Interviewer: The target is the bacterial hydrolase TatD: MIDFHCHVDLFPMPERVADEIERSGTYVLSVTNTPKAFPRTAQLAKGRKRIRTALGLHPQLVSERHGELGLFRRLLGETRYVGEIGIDGGDEHAQHLKLQKEVFDEILHACANIGGRVMSIHSRHASGEVIEALGKRRDAGVAILHWFSGPLTHADRAVDIGAWFSVGLPMLKSRRAAAFINRIPRDRILTETDAPFVSTPGDHYPTGAVTETLIALSRLWDCDETETCRQLQANLRRLGGNAESLKLGTA

The starting minibinder is: MKYKKLTREQQKKFQSYKNEITVEEFAKKNGIELDDVIHFFKEIFLKHTDGTEEEFEEYLKQLM

Predicted complex (target, then binder):
């Protein structure tokens, strides 16, 4: 079971959720919205081998929080994972688009300078801008496009620069799901939930949400759930091997 | 009834700041009724866990 984009710190009683992640055997990337949230969120992963904590500065908060870039750089050596980062081109954030691009480029530059990171990346209404920045900073590490919603031609460009994708239930149930899923390499896909923002009625996190996502992906790949699980486990193993080669502790 | 839904923007702000300031301070800073914020947070808890309203109320005391 794999959830490669979850806001664990945003749940009420997040230690209860962290215990259930470990009990269920689910591997989770715990992303953060701000650098200030990273140390507290990393404490939730202490003693829990299946939770990795990512250092983030969410593009929707950049206008308010870009002053935390210094803290971001100071914390970057403490994790192999970065997220949530990126660009949001939605109308409600458009007035800050230039600043978002500058911050995203500074983050990619910092990741490259420290030897690369595994990055969970936001690209809502900004897939072209995100892909262009990643193409210029190939040494920033492994880019995972979270909940990708760009045109299929942008998906092709992302694949050409070596990007991975984390896919969740809303995207897998969309009208575009089949065209998207059958266009990108299966060996660069991970499952996600974006919990607690996205939930399924009657199911508890993580098991219900991750299981439904797995079933949806299996249907789109036209293979059984065991085969789908095998592919996802192989993908996670390969990503984990890449992450273990990344340096820590240069600060 | 009678709890107003937080706007999408208010929800994101709360979830990003909830560990930095008290729930009461967040409500005051943003001009939101305290009970509306508490109701939003309780709904997340009850949707994602097998927890009870009593367990949520006990947890909430730690954030006030």
């Amino acid at each position: 079971m794999i959830d490669f984009h979850c806001h664990v710190d945003l749940f009420p009683m997040p230690e209860r959720v962290a215990d259930e992640i470990e009990r269920s055997g689910t591997y989770v990337l715990s992303v953060t919205n701000t650098p200030k949230a990273f140390p507290r969120t990393a404490q939730l992963a202490k003693g829990r081998k299946r939770i990795r904590t990512a250092l983030g500065l969410h593009p929707q908060l950049v206008s308010e929080r870009h002053g935390e870039l210094g803290l971001f750089r100071r914390l970057l050596g403490e994790t192999r994972y970065v997220g949530e980062i990126g660009i949001d081109g939605g109308d409600e954030h458009a007035q800050h688009l230039k600043l978002q691009k500058e911050v995203f480029d500074e983050i990619l530059h910092a990741c490259a300078n420290i030897g690369g990171r595994v990055m969970s990346i936001h690209s809502r209404h900004a897939s072209g801008e995100v892909i262009e920045a990643l193409g210029k900073r190939r040494d920033a590490g492994v880019a995972i496009l979270h909940w990708f919603s760009g045109p299929l031609t942008h998906a092709d460009r992302a694949v050409d620069i070596g990007a991975w994708f984390s896919v969740g239930l809303p995207m897998l149930k969309s009208r575009r799901a089949a065209a998207f899923i059958n266009r990108i390499p299966r060996d660069r896909i991970l499952t996600e939930t974006d919990a607690p923002f996205v939930s399924t009625p009657g199911d508890h996190y993580p098991t219900g949400a991750v299981t439904e996502t797995l079933i949806a992906l299996s249907r789109l790949w036209d293979c059984d759930e065991t085969e789908t699980c095998r592919q996802l486990q192989a993908n996670l193993r390969r990503l984990g091997g890449n992450a273990e080669s990344l340096k820590l502790g240069t600060a | 009834m009678k709890y107003k839904k937080l706007t999408r923007e208010q929800q994101k702000k709360f979830q990003s700041y909830k560990n930095e300031i008290t729930v009461e301070e967040f409500a005051k800073k943003n001009g939101i009724e305290l009970d509306d914020v508490i109701h939003f947070f309780k709904e997340i808890f009850l949707k994602h866990t097998d927890g009870t309203e009593e367990e949520f109320e006990e947890y909430l005391k730690q954030l006030m």

Designer: Every structure and binding effect here comes from computation rather than measurement.

Interviewer: Can the binder mutations D50S and E55L be regarded as beneficial?

Designer: No, they are predicted to be highly detrimental. Binder Asp50, in a loop, and Glu55, in helix 4, both form salt bridges with target Arg16. Removing both charges probably costs that anchor, though the variant has no reliable pose to inspect.

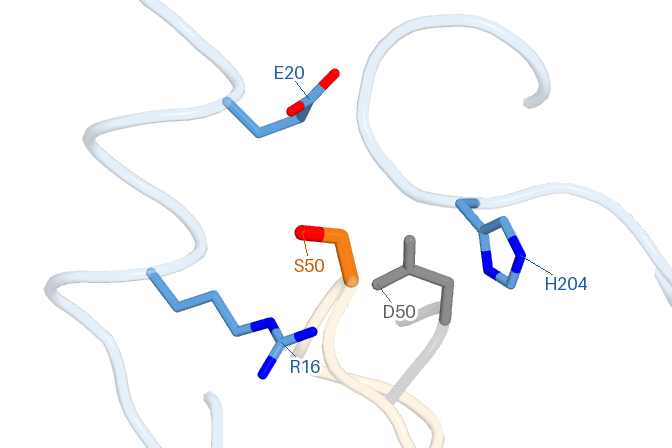
D50S is overlaid on the earlier pose near target Arg16, Glu20 and His204, with the old side chain gray, the new one orange and target residues blue. In every panel, a dashed line is a polar contact in that particular model; the text follows the consensus of the predictions, so the two can differ.

Interviewer: Does binding survive F45L with H48N intact?

Designer: No, predicted binding weakens sharply. In the binder's helix 3, Phe45 rests on target Pro12 and Met13, and His48 on target Phe11. The variant cannot be placed confidently, but smaller side chains plausibly cover this nonpolar patch less well.

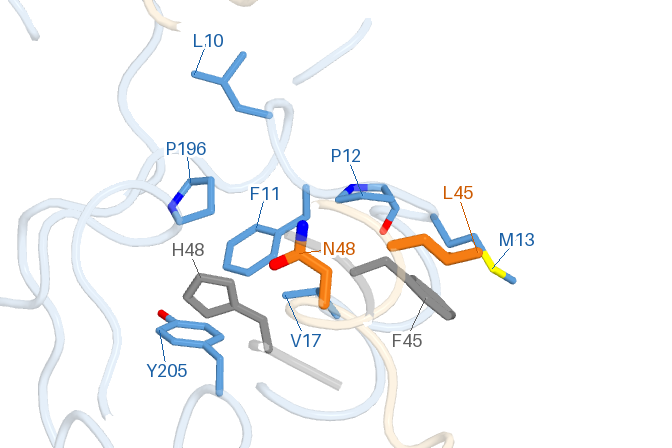
H48N and F45L are overlaid on the earlier pose near target Phe11, Pro12, Met13 and Tyr205.

Interviewer: Would you expect E9S to loosen the binder's hold?

Designer: No, the predicted hold is about the same. Glutamate or serine at this helix 1 position only grazes target His93, so there seems little to lose. The starting sequence remains the working design.

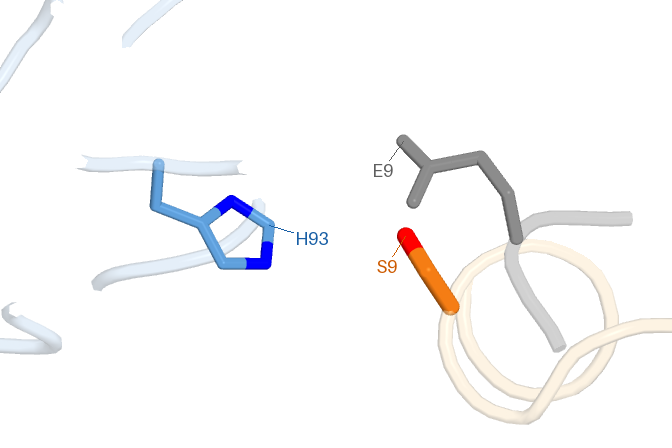
E9S is shown beside target His93.

Interviewer: Does F45G with G51K weaken or strengthen binding?

Designer: It greatly weakens predicted binding, leaving no dependable pose. Binder Phe45 loses the ring that covers target Pro12 and Met13, and glycine may destabilize its helix. Binder Gly51, in a loop, skims target Arg16, which could repel a lysine. Either mutation could be responsible.

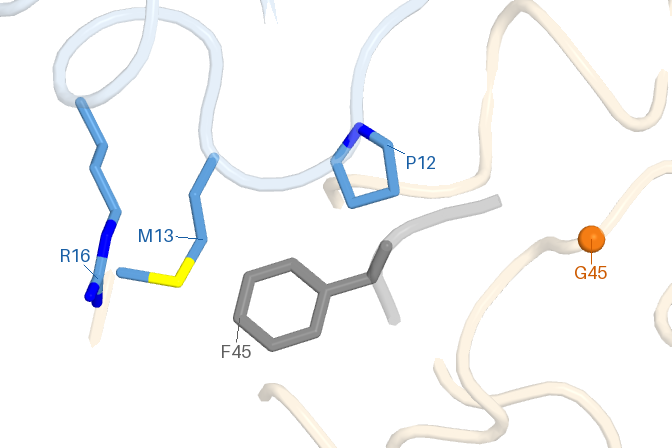
F45G is overlaid on the earlier pose near target Pro12, Met13 and Arg16.

Interviewer: Is F41N beneficial for engaging the target?

Designer: No, it is predicted to be detrimental. Binder Phe41, in helix 3, lies against target Pro12. Polar asparagine probably suits that nonpolar setting poorly, although the variant's placement is uncertain.

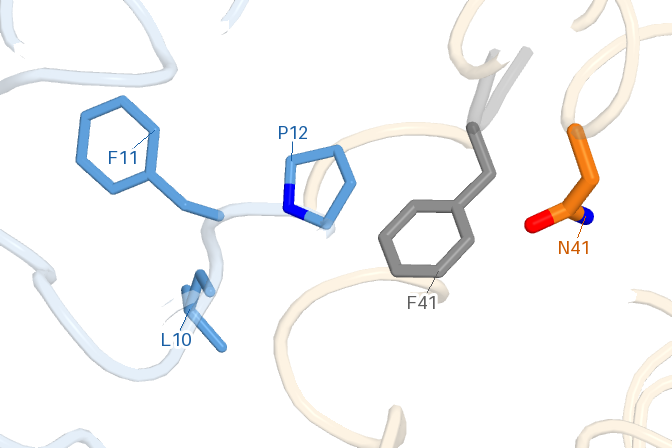
F41N is shown with target Leu10, Phe11 and Pro12.

Interviewer: Does binding survive K12L with F41L?

Designer: Yes, and it is predicted to improve. In helix 1, binder Lys12 only brushes target Gln60, whereas Leu12 nestles among target Asn33, His58, Leu61 and Phe197. Binder Arg8 also gains a salt bridge with target Asp194, while binder Glu55 loses its own. Binder Leu41 makes no lasting target contact, so the new packing at position 12 is the likelier cause, though it isn't isolated. Both mutations enter the working design.

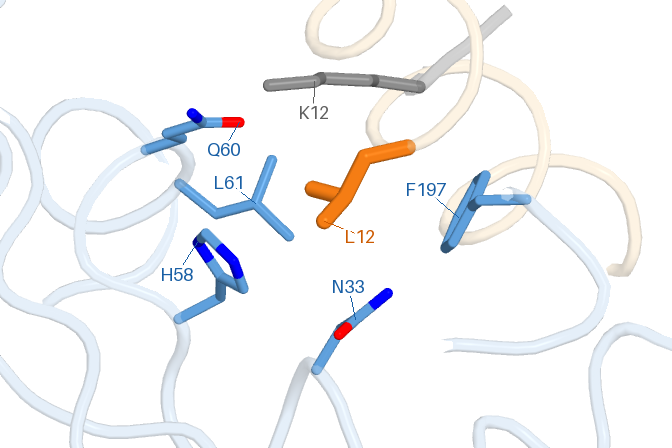
K12L is shown with target Asn33, His58, Gln60, Leu61 and Phe197.

Interviewer: Would you expect E9R with Q11R to loosen the hold?

Designer: Yes, the modelled hold loosens. In the working design, binder Glu9 forms a salt bridge with target Arg124, despite sitting near the target's acidic Asp88 and Glu92. Arginine gives up that bridge and leans on target His93. Nearby, binder Gln11 lies against target Phe197, which its replacement hardly reaches. The bridge from binder Arg8 to target Asp194 also goes, so several losses may contribute.

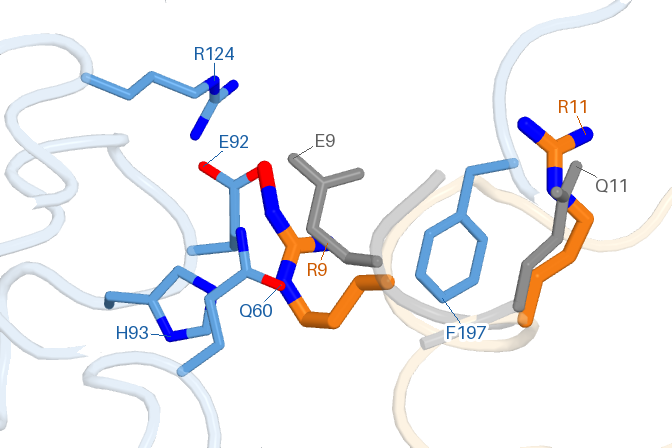
E9R and Q11R are shown with target Glu92, His93, Arg124 and Phe197.

Interviewer: Does Q15F with Y59W weaken or strengthen binding?

Designer: Neither; predicted binding is steady. In helix 1, binder Gln15 touches target Leu10 and hydrogen-bonds to its backbone. Phenylalanine trades that bond for contact with target Phe197. In helix 4, binder Trp59 keeps tyrosine's contact with target Pro12 and adds a hydrogen bond to its backbone. Gains and losses may cancel, and neither mutation is kept.

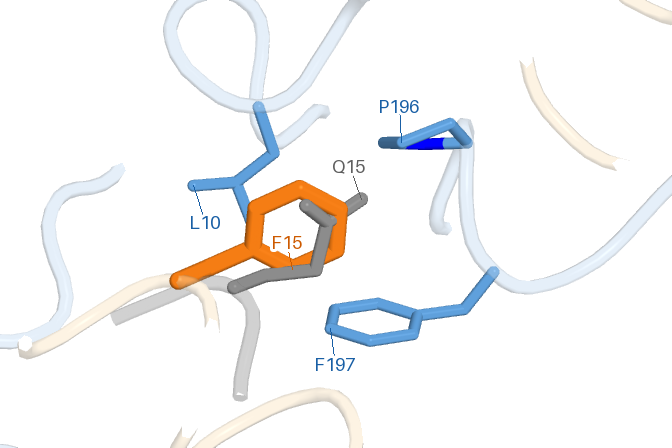
Q15F is shown with target Leu10, Pro196 and Phe197.

Interviewer: Can K13W with S16K be regarded as beneficial?

Designer: No, the pair is predicted to be very detrimental. In helix 1, binder Lys13 loses its salt bridge to target Glu64, and binder Ser16 its hydrogen bond to target Asn33. The new Lys16 takes over the bridge but sits near the like charge of target Arg65. Repulsion and added bulk may both hurt.

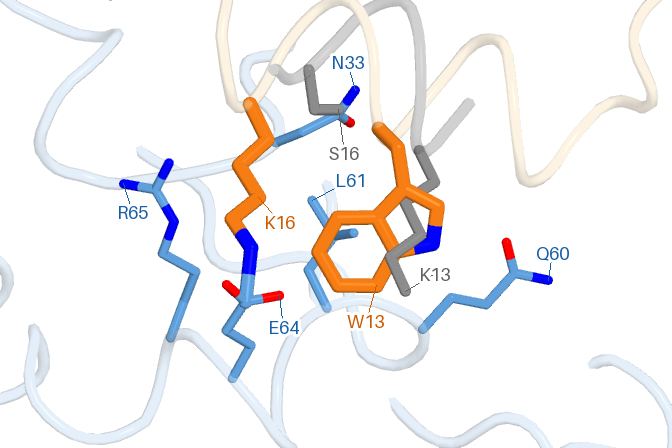
S16K and K13W are shown with target Asn33, Leu61, Glu64 and Arg65.

Interviewer: Does binding survive Q15W intact?

Designer: No, it is predicted to weaken. Tryptophan still touches target Leu10 but loses glutamine's hydrogen bond, without the packing on target Phe197 that phenylalanine gains. Binder Ser16 also lets go of target Asn33, suggesting that the large ring shifts the helix.

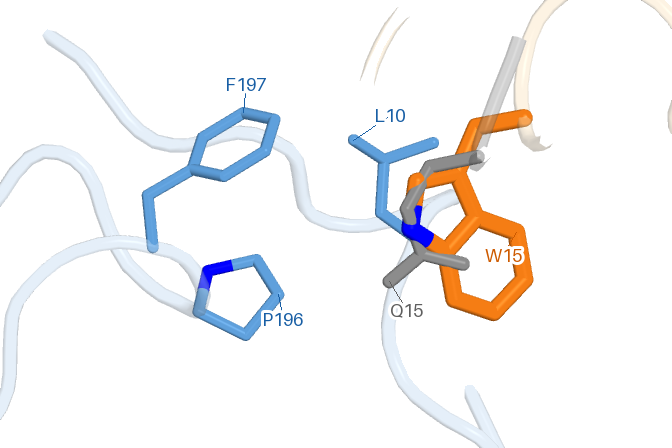
Q15W is shown with target Leu10, Pro196 and Phe197.

Interviewer: Would you expect E9S with F45Y to loosen the hold?

Designer: No, the predicted hold tightens, and both join the working design. Binder Ser9 gives up the bridge to target Arg124 but hydrogen-bonds to target Glu92 and His93, removing a negative charge from an acidic neighborhood. Binder Tyr45 still covers target Pro12 and Met13. E9S alone is neutral in the starting design, where position 9 has different contacts, so the credit here can't be assigned.

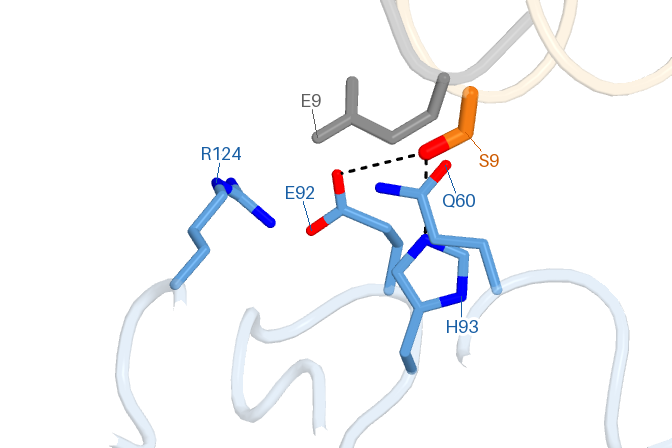
E9S is shown with target Gln60, Glu92, His93 and Arg124.

Interviewer: Does Y45V weaken or strengthen binding?

Designer: It weakens predicted binding. Valine reaches target Pro12 but not Met13, and binder His48 loses its packing against target Phe11 and Pro196. New hydrogen bonds nearby apparently don't compensate, which suggests that spanning this patch takes a ring.

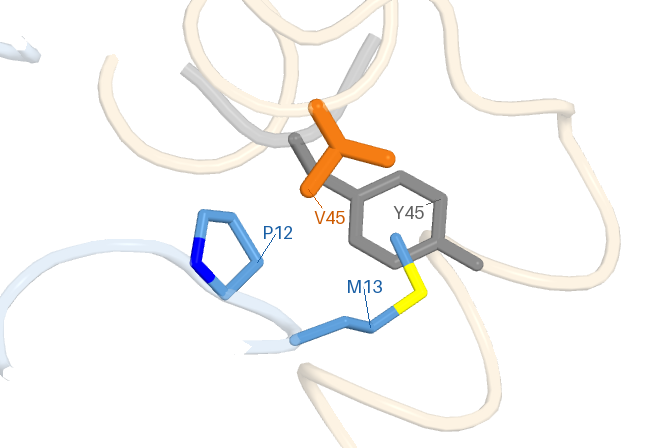
Y45V is shown with target Pro12 and Met13.

Interviewer: Is L12I with Y59A beneficial?

Designer: No, it is computed to be detrimental. Binder Ile12 keeps leucine's contacts with target His58, Leu61 and Phe197, while binder Ala59 touches target Met13 instead of Pro12. Binder Gln15 also loses its bond to target Leu10. Other contacts appear, though, so the cause is unclear.

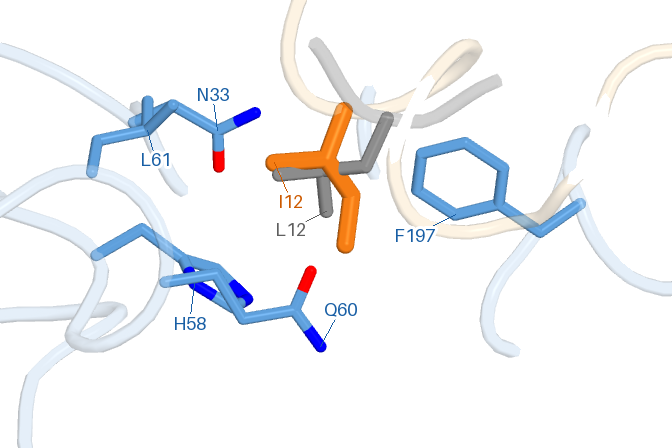
L12I is shown with target Asn33, His58, Leu61 and Phe197.

Interviewer: Does binding survive R8M with Y17A intact?

Designer: Yes, it is predicted to stay essentially intact. In helix 1, binder Met8 lies against target Phe197 in place of arginine's bridge to target Asp194. Binder Ala17 loses tyrosine's hydrogen bond to target Glu64. Those polar links may be dispensable, or offset by the methionine's packing. The working design stays as it is.

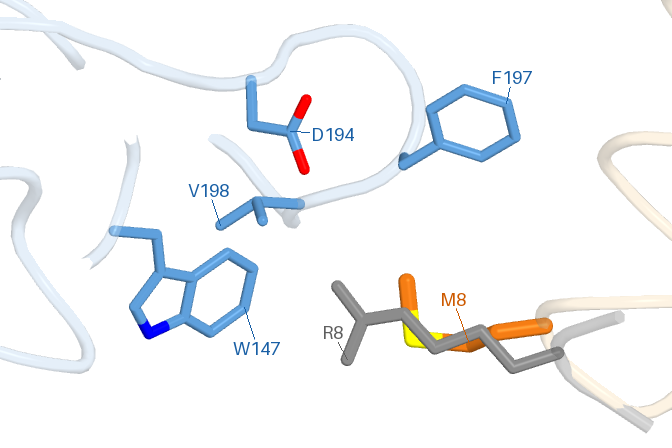
R8M is shown with target Trp147, Asp194 and Phe197.

Interviewer: Would you expect L12W to loosen the hold?

Designer: Yes, the modelled hold loosens greatly. Tryptophan keeps target His58 and Phe197 but exchanges Leu61 for His7, and binder Ser9 loses its bonds to target Glu92 and His93. The ring is probably too large to sit there without displacing the helix.

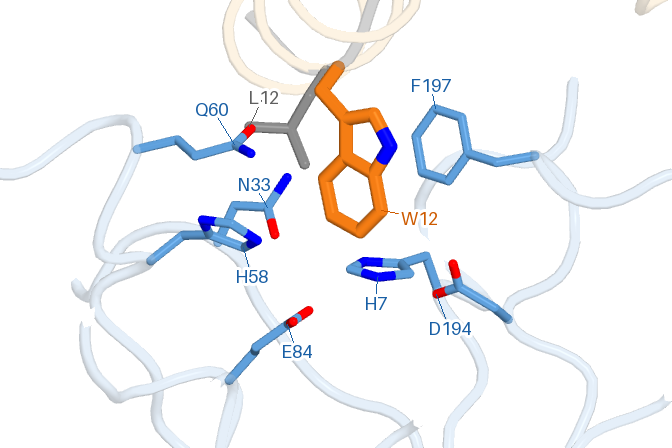
L12W is shown with target His7, His58 and Phe197.

Interviewer: Does Q15L weaken or strengthen binding?

Designer: It greatly strengthens predicted binding and enters the working design. Leucine keeps glutamine's contacts with target Leu10 and Phe197 while dropping the bond to the target backbone. Since phenylalanine brings no net gain in its pair and tryptophan hurts, I infer that this spot prefers a nonpolar side chain of moderate size.

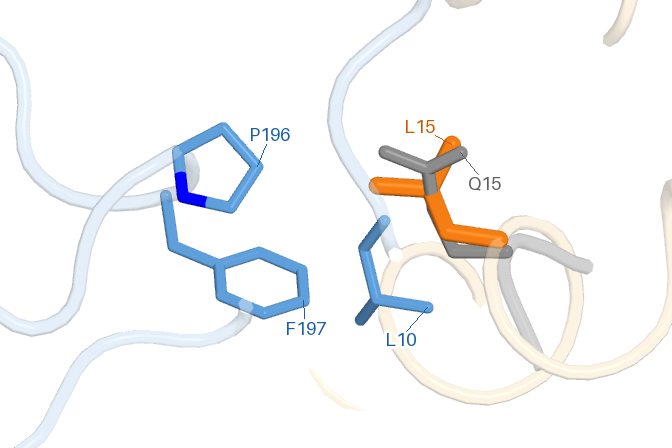
Q15L is shown with target Leu10, Pro196 and Phe197.

Interviewer: Which design ranks best overall?

Designer: The one carrying E9S, K12L, Q15L, F41L and F45Y, predicted to bind far better than the start: MKYKKLTRSQQLKFLSYKNEITVEEFAKKNGIELDDVIHFLKEIYLKHTDGTEEEFEEYLKQLM

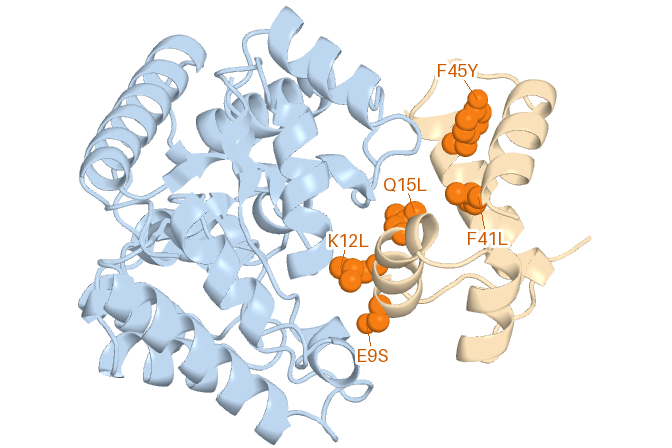
The final complex shows the target in pale blue and the binder in pale orange, with side chains that differ from the start as orange spheres.

Interviewer: What does this target want from a binder?

Designer: The predictions favor two nonpolar contact areas. On binder helix 1, Leu12 fits among target His58, Leu61 and Phe197, and binder Leu15 meets target Leu10 and Phe197. On helix 3, an aromatic residue at 45 covers target Pro12 and Met13, with binder His48 against target Phe11 and Pro196.

Around these, they favor matched polar partners: binder Ser9 with target Glu92 and His93, binder Lys13 with target Glu64, and binder Ser16 with target Asn33. Binder positions 8 and 17 look more tolerant. The predictions argue against tryptophan at 12 or 15, a small residue at 45, asparagine at 41, enlarging 13 and 16 together, and removing both acids near target Arg16.